Improving a minibinder against a PTS EIIB domain

The target is a PTS EIIB type-4 domain-containing protein from Eubacteriales.

Target sequence: MSIIHVRIDDRLVHGQVAMIWTNVLSATRIMVVDDEASKSDIKKMSLKLATPNGVSLSVLTIEAASKRIHEGVYEGQRVLLVIKSPENLLRLIKYGVDITEANLGNLTAKDGLHHFSNTIIMNDEQVNVCKQLRKLDVKLTMQVLPTDDASEVII

Starting binder: SVEEDSREFLRVLGERLAQIARLERVGSPASLALAEAYRKQAREAFRVFLELIRTNKGYSESIAFEFN

The predicted pose of the binder on its target:
Amino acid sequence: MSIIHVRIDDRLVHGQVAMIWTNVLSATRIMVVDDEASKSDIKKMSLKLATPNGVSLSVLTIEAASKRIHEGVYEGQRVLLVIKSPENLLRLIKYGVDITEANLGNLTAKDGLHHFSNTIIMNDEQVNVCKQLRKLDVKLTMQVLPTDDASEVII
Amino acid sequence: SVEEDSREFLRVLGERLAQIARLERVGSPASLALAEAYRKQAREAFRVFLELIRTNKGYSESIAFEFN
């Protein structure tokens, strides 16, 4: 498997944070898995412009990401997978992608009542999806920067 | 929407231009080389953005998109 880190970030690729994570991970590719972004050429240009120099970008639907991962298209690469929500991660896993750990990088639901950190605020629906991920043995962590201590989300 | 996506693009472009300016103020050979690479990328991204707006082609049926 070429995926070295999975990040949940409702902003997808956010410039300064993306640069720090790609550098520390020595990522060679950012894989954005998002059906809506895949339909917008303007949004894809924004994602490319936010991607650090020397790092490749893939913007894929959930189905296309599953197919490419299973086909080994990125074998030998160091892939940072970015997905906007716990629900989309669960959908990706249900397509048969074997993911066992994900970092909650940024998730700030406007109607969120569950505060896990300054950058992780979830509503009831998101908490329920995270519980489903935990039942599938997906370890959920909170780590804003690679230099921060990682915390495990216990739901 | 095309309007929301366009605002986001211009915001990201602004952030990249600020980064270029900072790299140029540092002024080391490495910083200047990176600033030049980012300047070329920004110019091309803006050109493509303008073309998408002019032709009203903000939508793609592509299921996979690769930049290398």

All structures and binding outcomes here are computed predictions, with no experiments behind them.

In round 1, the Gly58Ala/Ser62Asp variant is predicted to bind about as well as the starting design. In the binder's loop, Ala58 keeps its backbone hydrogen bond to target Asp41 and adds packing against target Ile42, while Asp62 forms a salt bridge with target Lys44. These contacts bring no clear benefit, so the starting design remains the current lead.

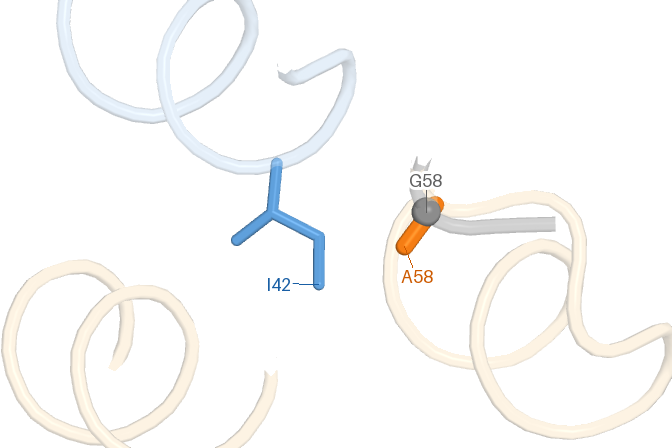
Gly58Ala beside target Ile42, with the old side chain gray, the new one orange and target residues blue. In every panel, a dashed line is a polar contact in that particular model; the text follows the consensus of the predictions, so the two can differ.

When round 2 introduces Phe9Leu/Ala64Pro, predicted binding is greatly weakened. In the binder's first helix, Phe9 lies against target Met45, Ser46 and Leu49. Leu9 reaches target Ile42 but loses Leu49, and binder Val12, Arg16 and Leu34 also lose packing. Pro64 touches target Arg68, but proline suits strands poorly, so either change could be responsible.

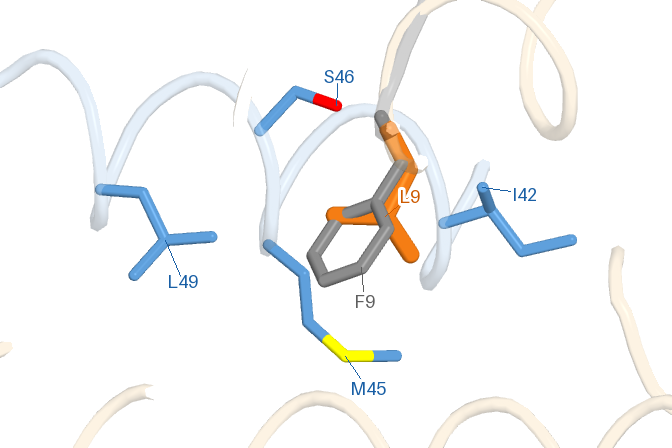
Phe9Leu with target Ile42, Met45, Ser46 and Leu49.

Round 3 tries Gly58Gln/Ile63Tyr, which leaves predicted affinity about the same. Gln58 adds packing against target Ile42, and Tyr63 preserves both the backbone hydrogen bond and the packing with target Thr61. Both loop positions seem to have room for larger side chains.

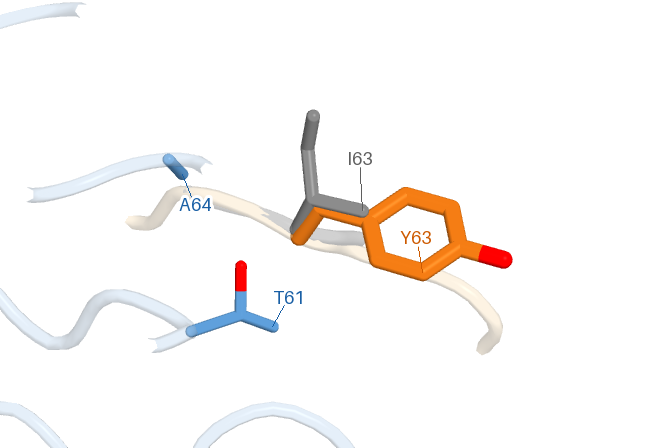
Ile63Tyr near target Thr61 and Ala64.

The Tyr38Phe/Tyr59Glu variant of round 4 is predicted to bind worse. Removing the hydroxyl from Tyr38, in the binder's second helix, eliminates a hydrogen bond to the backbone of target Asn53, and both this residue and binder Leu34 lose their packing there. Glu59 only grazes target Lys39, where tyrosine had packed. Either loss may matter.

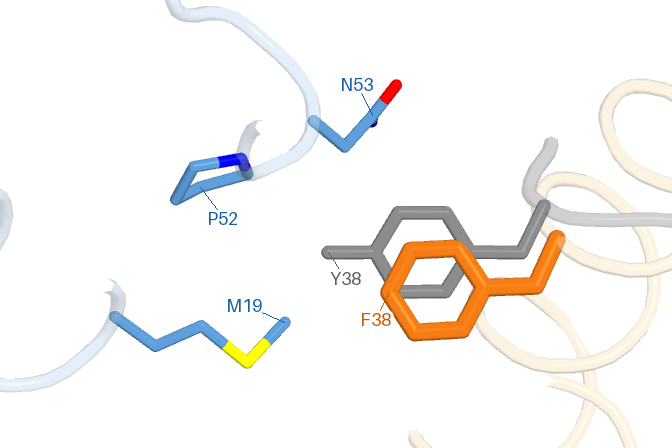
Tyr38Phe with target Met19, Pro52 and Asn53.

With Asp5Phe/Phe67Glu in round 5, predicted binding is far weaker, and no reliable complex emerges. In the current lead, Asp5 hydrogen-bonds to target Ser40, which a phenylalanine side chain cannot do. Phe67, in the binder's strand, rests against target Lys48, and a charge may fit poorly there. Without a trustworthy structure, both explanations are tentative.

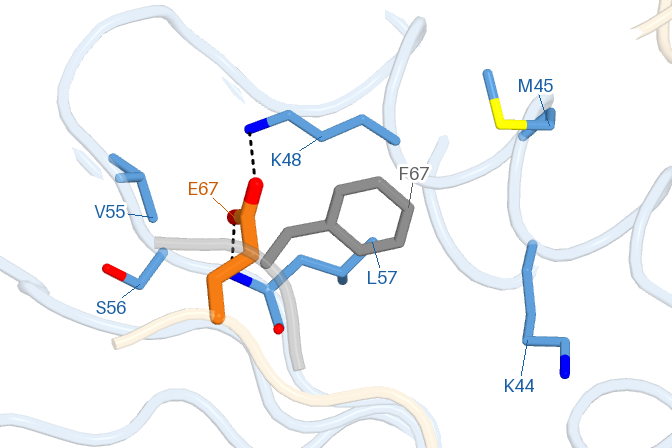
Phe67Glu near target Lys44, Met45, Lys48 and Leu57.

Round 6 brings Ile63Arg/Phe67Ile, and computed affinity hardly moves. Arg63 trades its contacts with target Thr61 for a salt bridge to target Asp41, but nearby target Lys44 may repel it. Ile67 retains the packing on target Lys48 and the backbone bond to target Leu57, so an aromatic ring appears dispensable here.

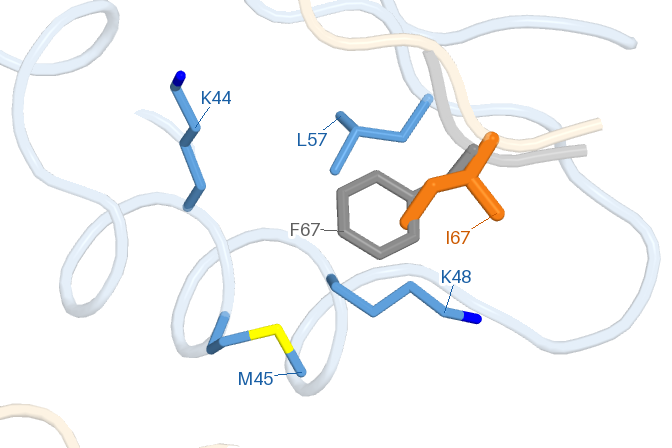
Phe67Ile with target Lys44, Met45, Lys48 and Leu57.

In round 7, the Phe9Tyr/Leu52Lys variant is predicted to bind much worse, and its placement on the target is uncertain. Binder Phe9 and Leu52 normally cover a largely hydrophobic stretch of target helix, with Leu52 against Asp41 and Ile42. Burying a hydroxyl or a charge there could be costly, though the two effects cannot be separated.

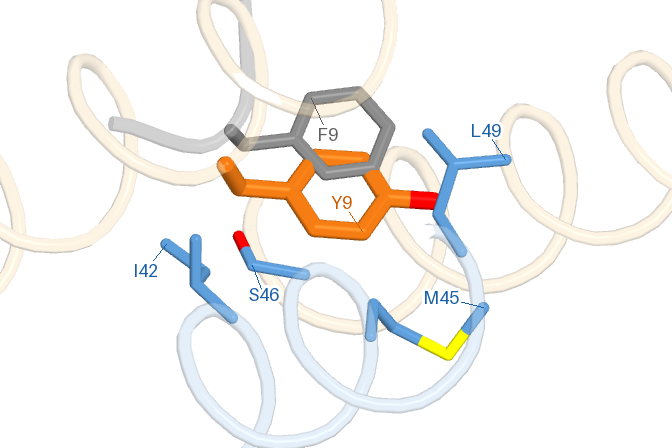
Phe9Tyr laid onto the earlier design's pose, with target Ile42, Met45, Ser46 and Leu49.

When Gln19Asn/Tyr59Phe enters in round 8, predicted binding is essentially unchanged. Asn19 gives up only a faint contact with target Met19, and Phe59 shifts from target Lys39 to Ile42. Binder Gly58 loses its backbone bond to target Asp41, while binder Arg16 gains a hydrogen bond to the backbone of target Thr51, perhaps compensating.

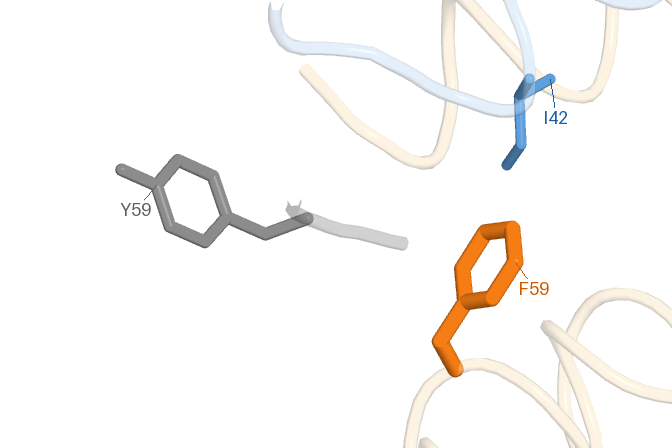
Tyr59Phe beside target Ile42, with the old binder laid onto the new pose.

Round 9 tests Gln19Glu/Ile63Glu, which raises predicted affinity. Glu19 still only brushes target Met19, and Glu63 keeps the backbone bond to target Thr61 but loses the packing. The contacts do not explain the gain, although added negative charge might suit this lysine-rich part of the target. The variant becomes the current lead, and both changes carry forward.

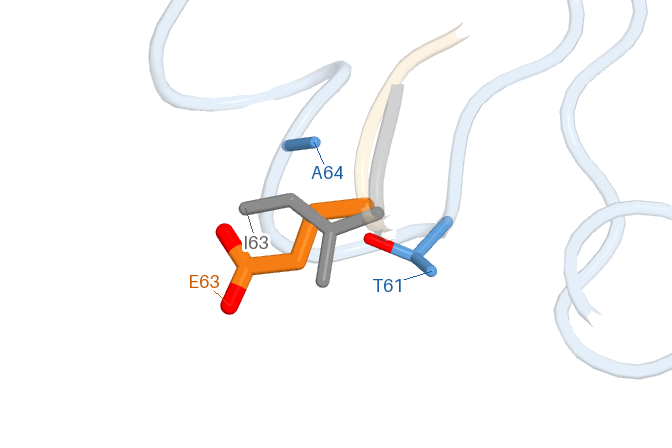
Ile63Glu near target Thr61 and Ala64.

The Ser60Ala/Phe67Ser variant of round 10 is predicted to bind about as well as the current lead. Ala60 loses a hydrogen bond to target Asp41, and Ser67 loses packing on target Leu57 while still touching Lys48. Their backbone bonds to target Lys39 and Leu57 survive, suggesting that the main chain matters most at these positions.

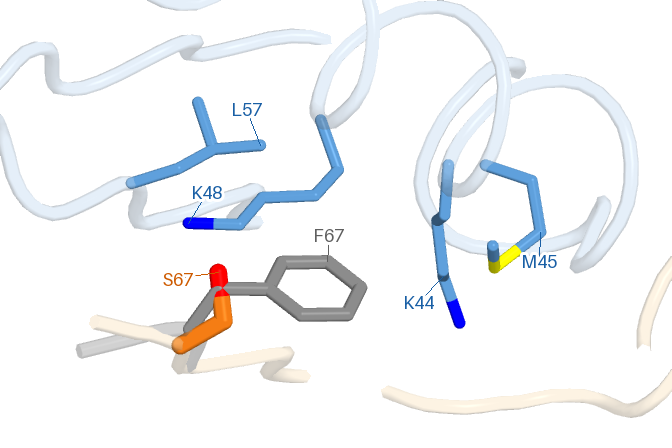
Phe67Ser with target Lys44, Met45, Lys48 and Leu57.

Introducing Glu8Gln/Asn68Thr in round 11 leaves predicted binding much as it was. Binder position 8 only skims target Ser46 with either side chain. At the binder's C-terminus, Thr68 loses the hydrogen bond to target Arg29, which appears expendable.

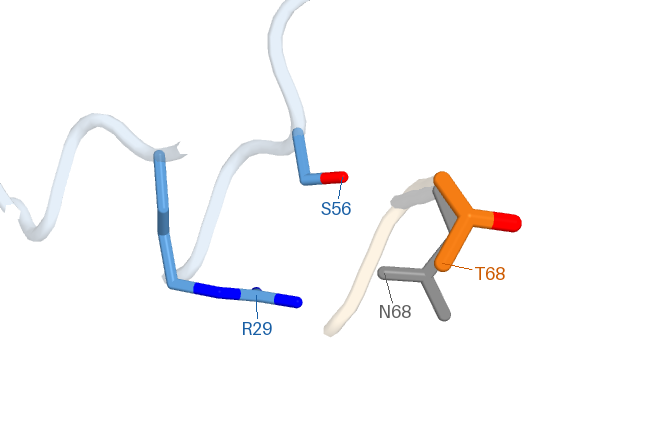
Asn68Thr near target Arg29 and Ser56.

Round 12 makes Ala37Gly/Leu52Phe, which lowers predicted affinity. Phe52 packs against target Asp41 and Ile42 as leucine did, and binder Asp5 even gains a salt bridge to target Lys43, so the contacts offer little explanation. Gly37 loses only a slight touch on target Asn53, but glycine may destabilize the binder's second helix, or the larger Phe52 may fit less comfortably.

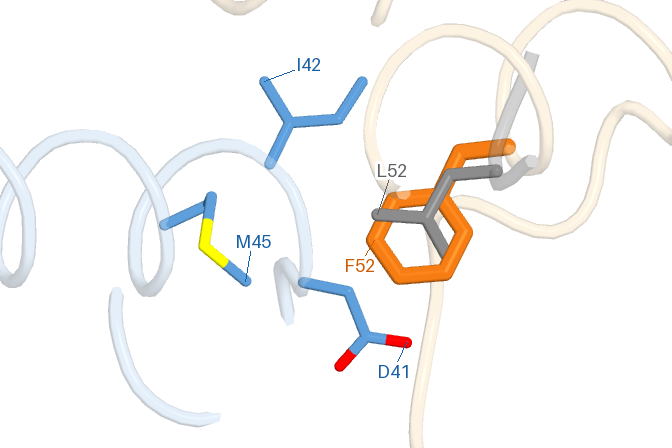
Leu52Phe with target Asp41, Ile42 and Met45.

In round 13, the Gly58Ala/Ala64Val variant is predicted to bind better. Ala58 again packs against target Ile42. Val64, a branched residue well suited to strands, packs against target Leu60 and Arg68, which alanine scarcely reached. Binder Ser62 gains a hydrogen bond to target Lys44, Glu63 packs on target Thr61, and Tyr59 moves from target Lys39 to Ser40. Gly58Ala brought no gain in round 1, which hints at Val64, but no variant isolates it. Both changes join the current lead.

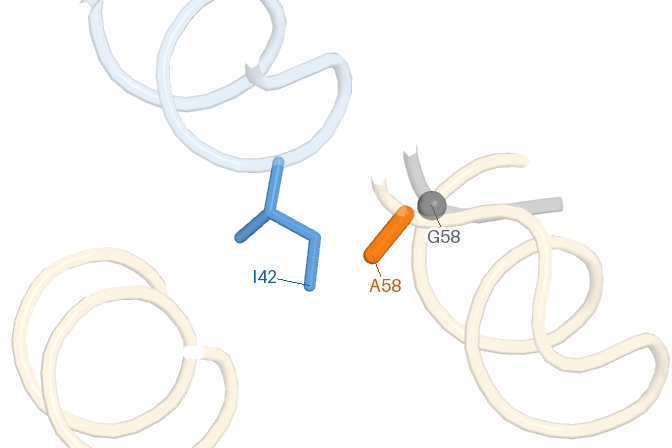
Gly58Ala beside target Ile42.

When round 14 adds Glu19Lys/Tyr59His, predicted binding is weakened. His59 loses tyrosine's packing on target Ser40, and the hydrogen bonds from binder Ser60 and Ser62 rearrange. Lys19 remains at the fringe by target Met19, so any harm from it may come from the reversed charge.

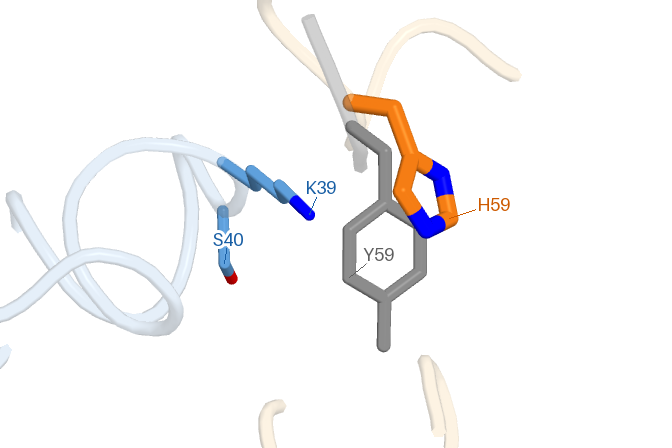
Tyr59His near target Lys39 and Ser40.

Round 15 tries Pro29Arg/Ser62Asp, which keeps predicted affinity about level. Binder position 29 makes no lasting target contact either way. Asp62 turns the hydrogen bond with target Lys44 into a salt bridge, but sits near target Asp41, whose like charge may cancel the benefit.

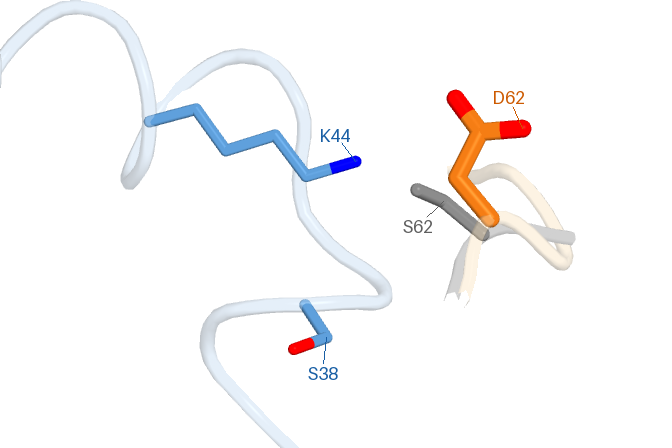
Ser62Asp with target Ser38 and Lys44.

The Asp5Gln/Phe49Trp variant of round 16 is predicted to bind worse. Gln5 still hydrogen-bonds to target Ser40 but loses the negative charge and the packing against target Lys43. Trp49 stays on target Ile42, yet its bulk may disturb the fit, since binder Phe9, Tyr59 and Ser62 also lose contacts.

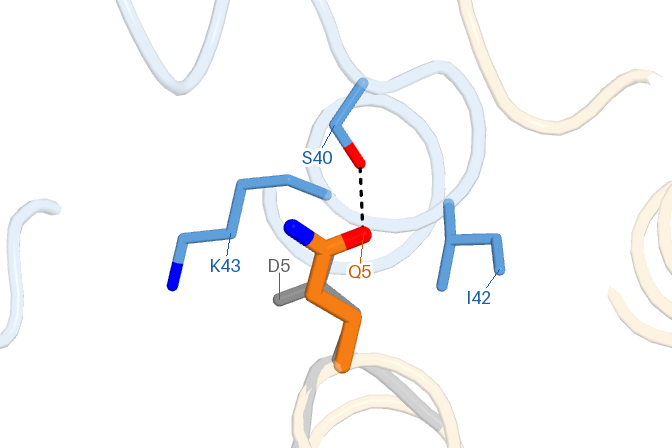
Asp5Gln with target Ser40, Ile42 and Lys43.

The best design is therefore the one from round 13, carrying Gln19Glu/Gly58Ala/Ile63Glu/Ala64Val. It is predicted to bind better than the start, with a confidently modelled interface.

Final binder: SVEEDSREFLRVLGERLAEIARLERVGSPASLALAEAYRKQAREAFRVFLELIRTNKAYSESEVFEFN

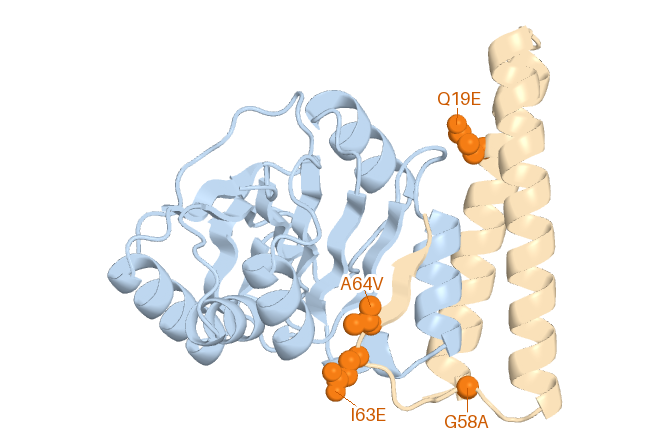
The final complex, with the target pale blue, the binder pale orange and side chains that differ from the start as orange spheres.

The predictions favor a binder that covers target Ile42, Met45 and Leu49 with closely fitting hydrophobic side chains: Phe9, Val12, Leu13, Ala45, Val48, Phe49 and Leu52. At the edges they favor polar anchors, with Asp5 by target Ser40 and Lys43, and Tyr38 bonding to target Asn53. The binder's loop and strand supply backbone hydrogen bonds, including those from positions 63, 65 and 67 to target Thr61, Val59 and Leu57, while acidic Glu66 pairs with target Arg29 and Arg68.

The modelled gains come with glutamates at binder positions 19 and 63, and with modest nonpolar additions at 58 and 64. Position 59 seems to prefer tyrosine or phenylalanine, and 67 accepts isoleucine or serine. Since every change was tested in a pair, the warnings are provisional: avoid resizing Phe9, Phe49 or Leu52, adding polar groups among them, replacing Asp5 or Tyr38, or placing glutamate at 67, proline in the strand or glycine within a helix. An extra salt bridge is no guarantee of better predicted binding, especially with a like charge close by.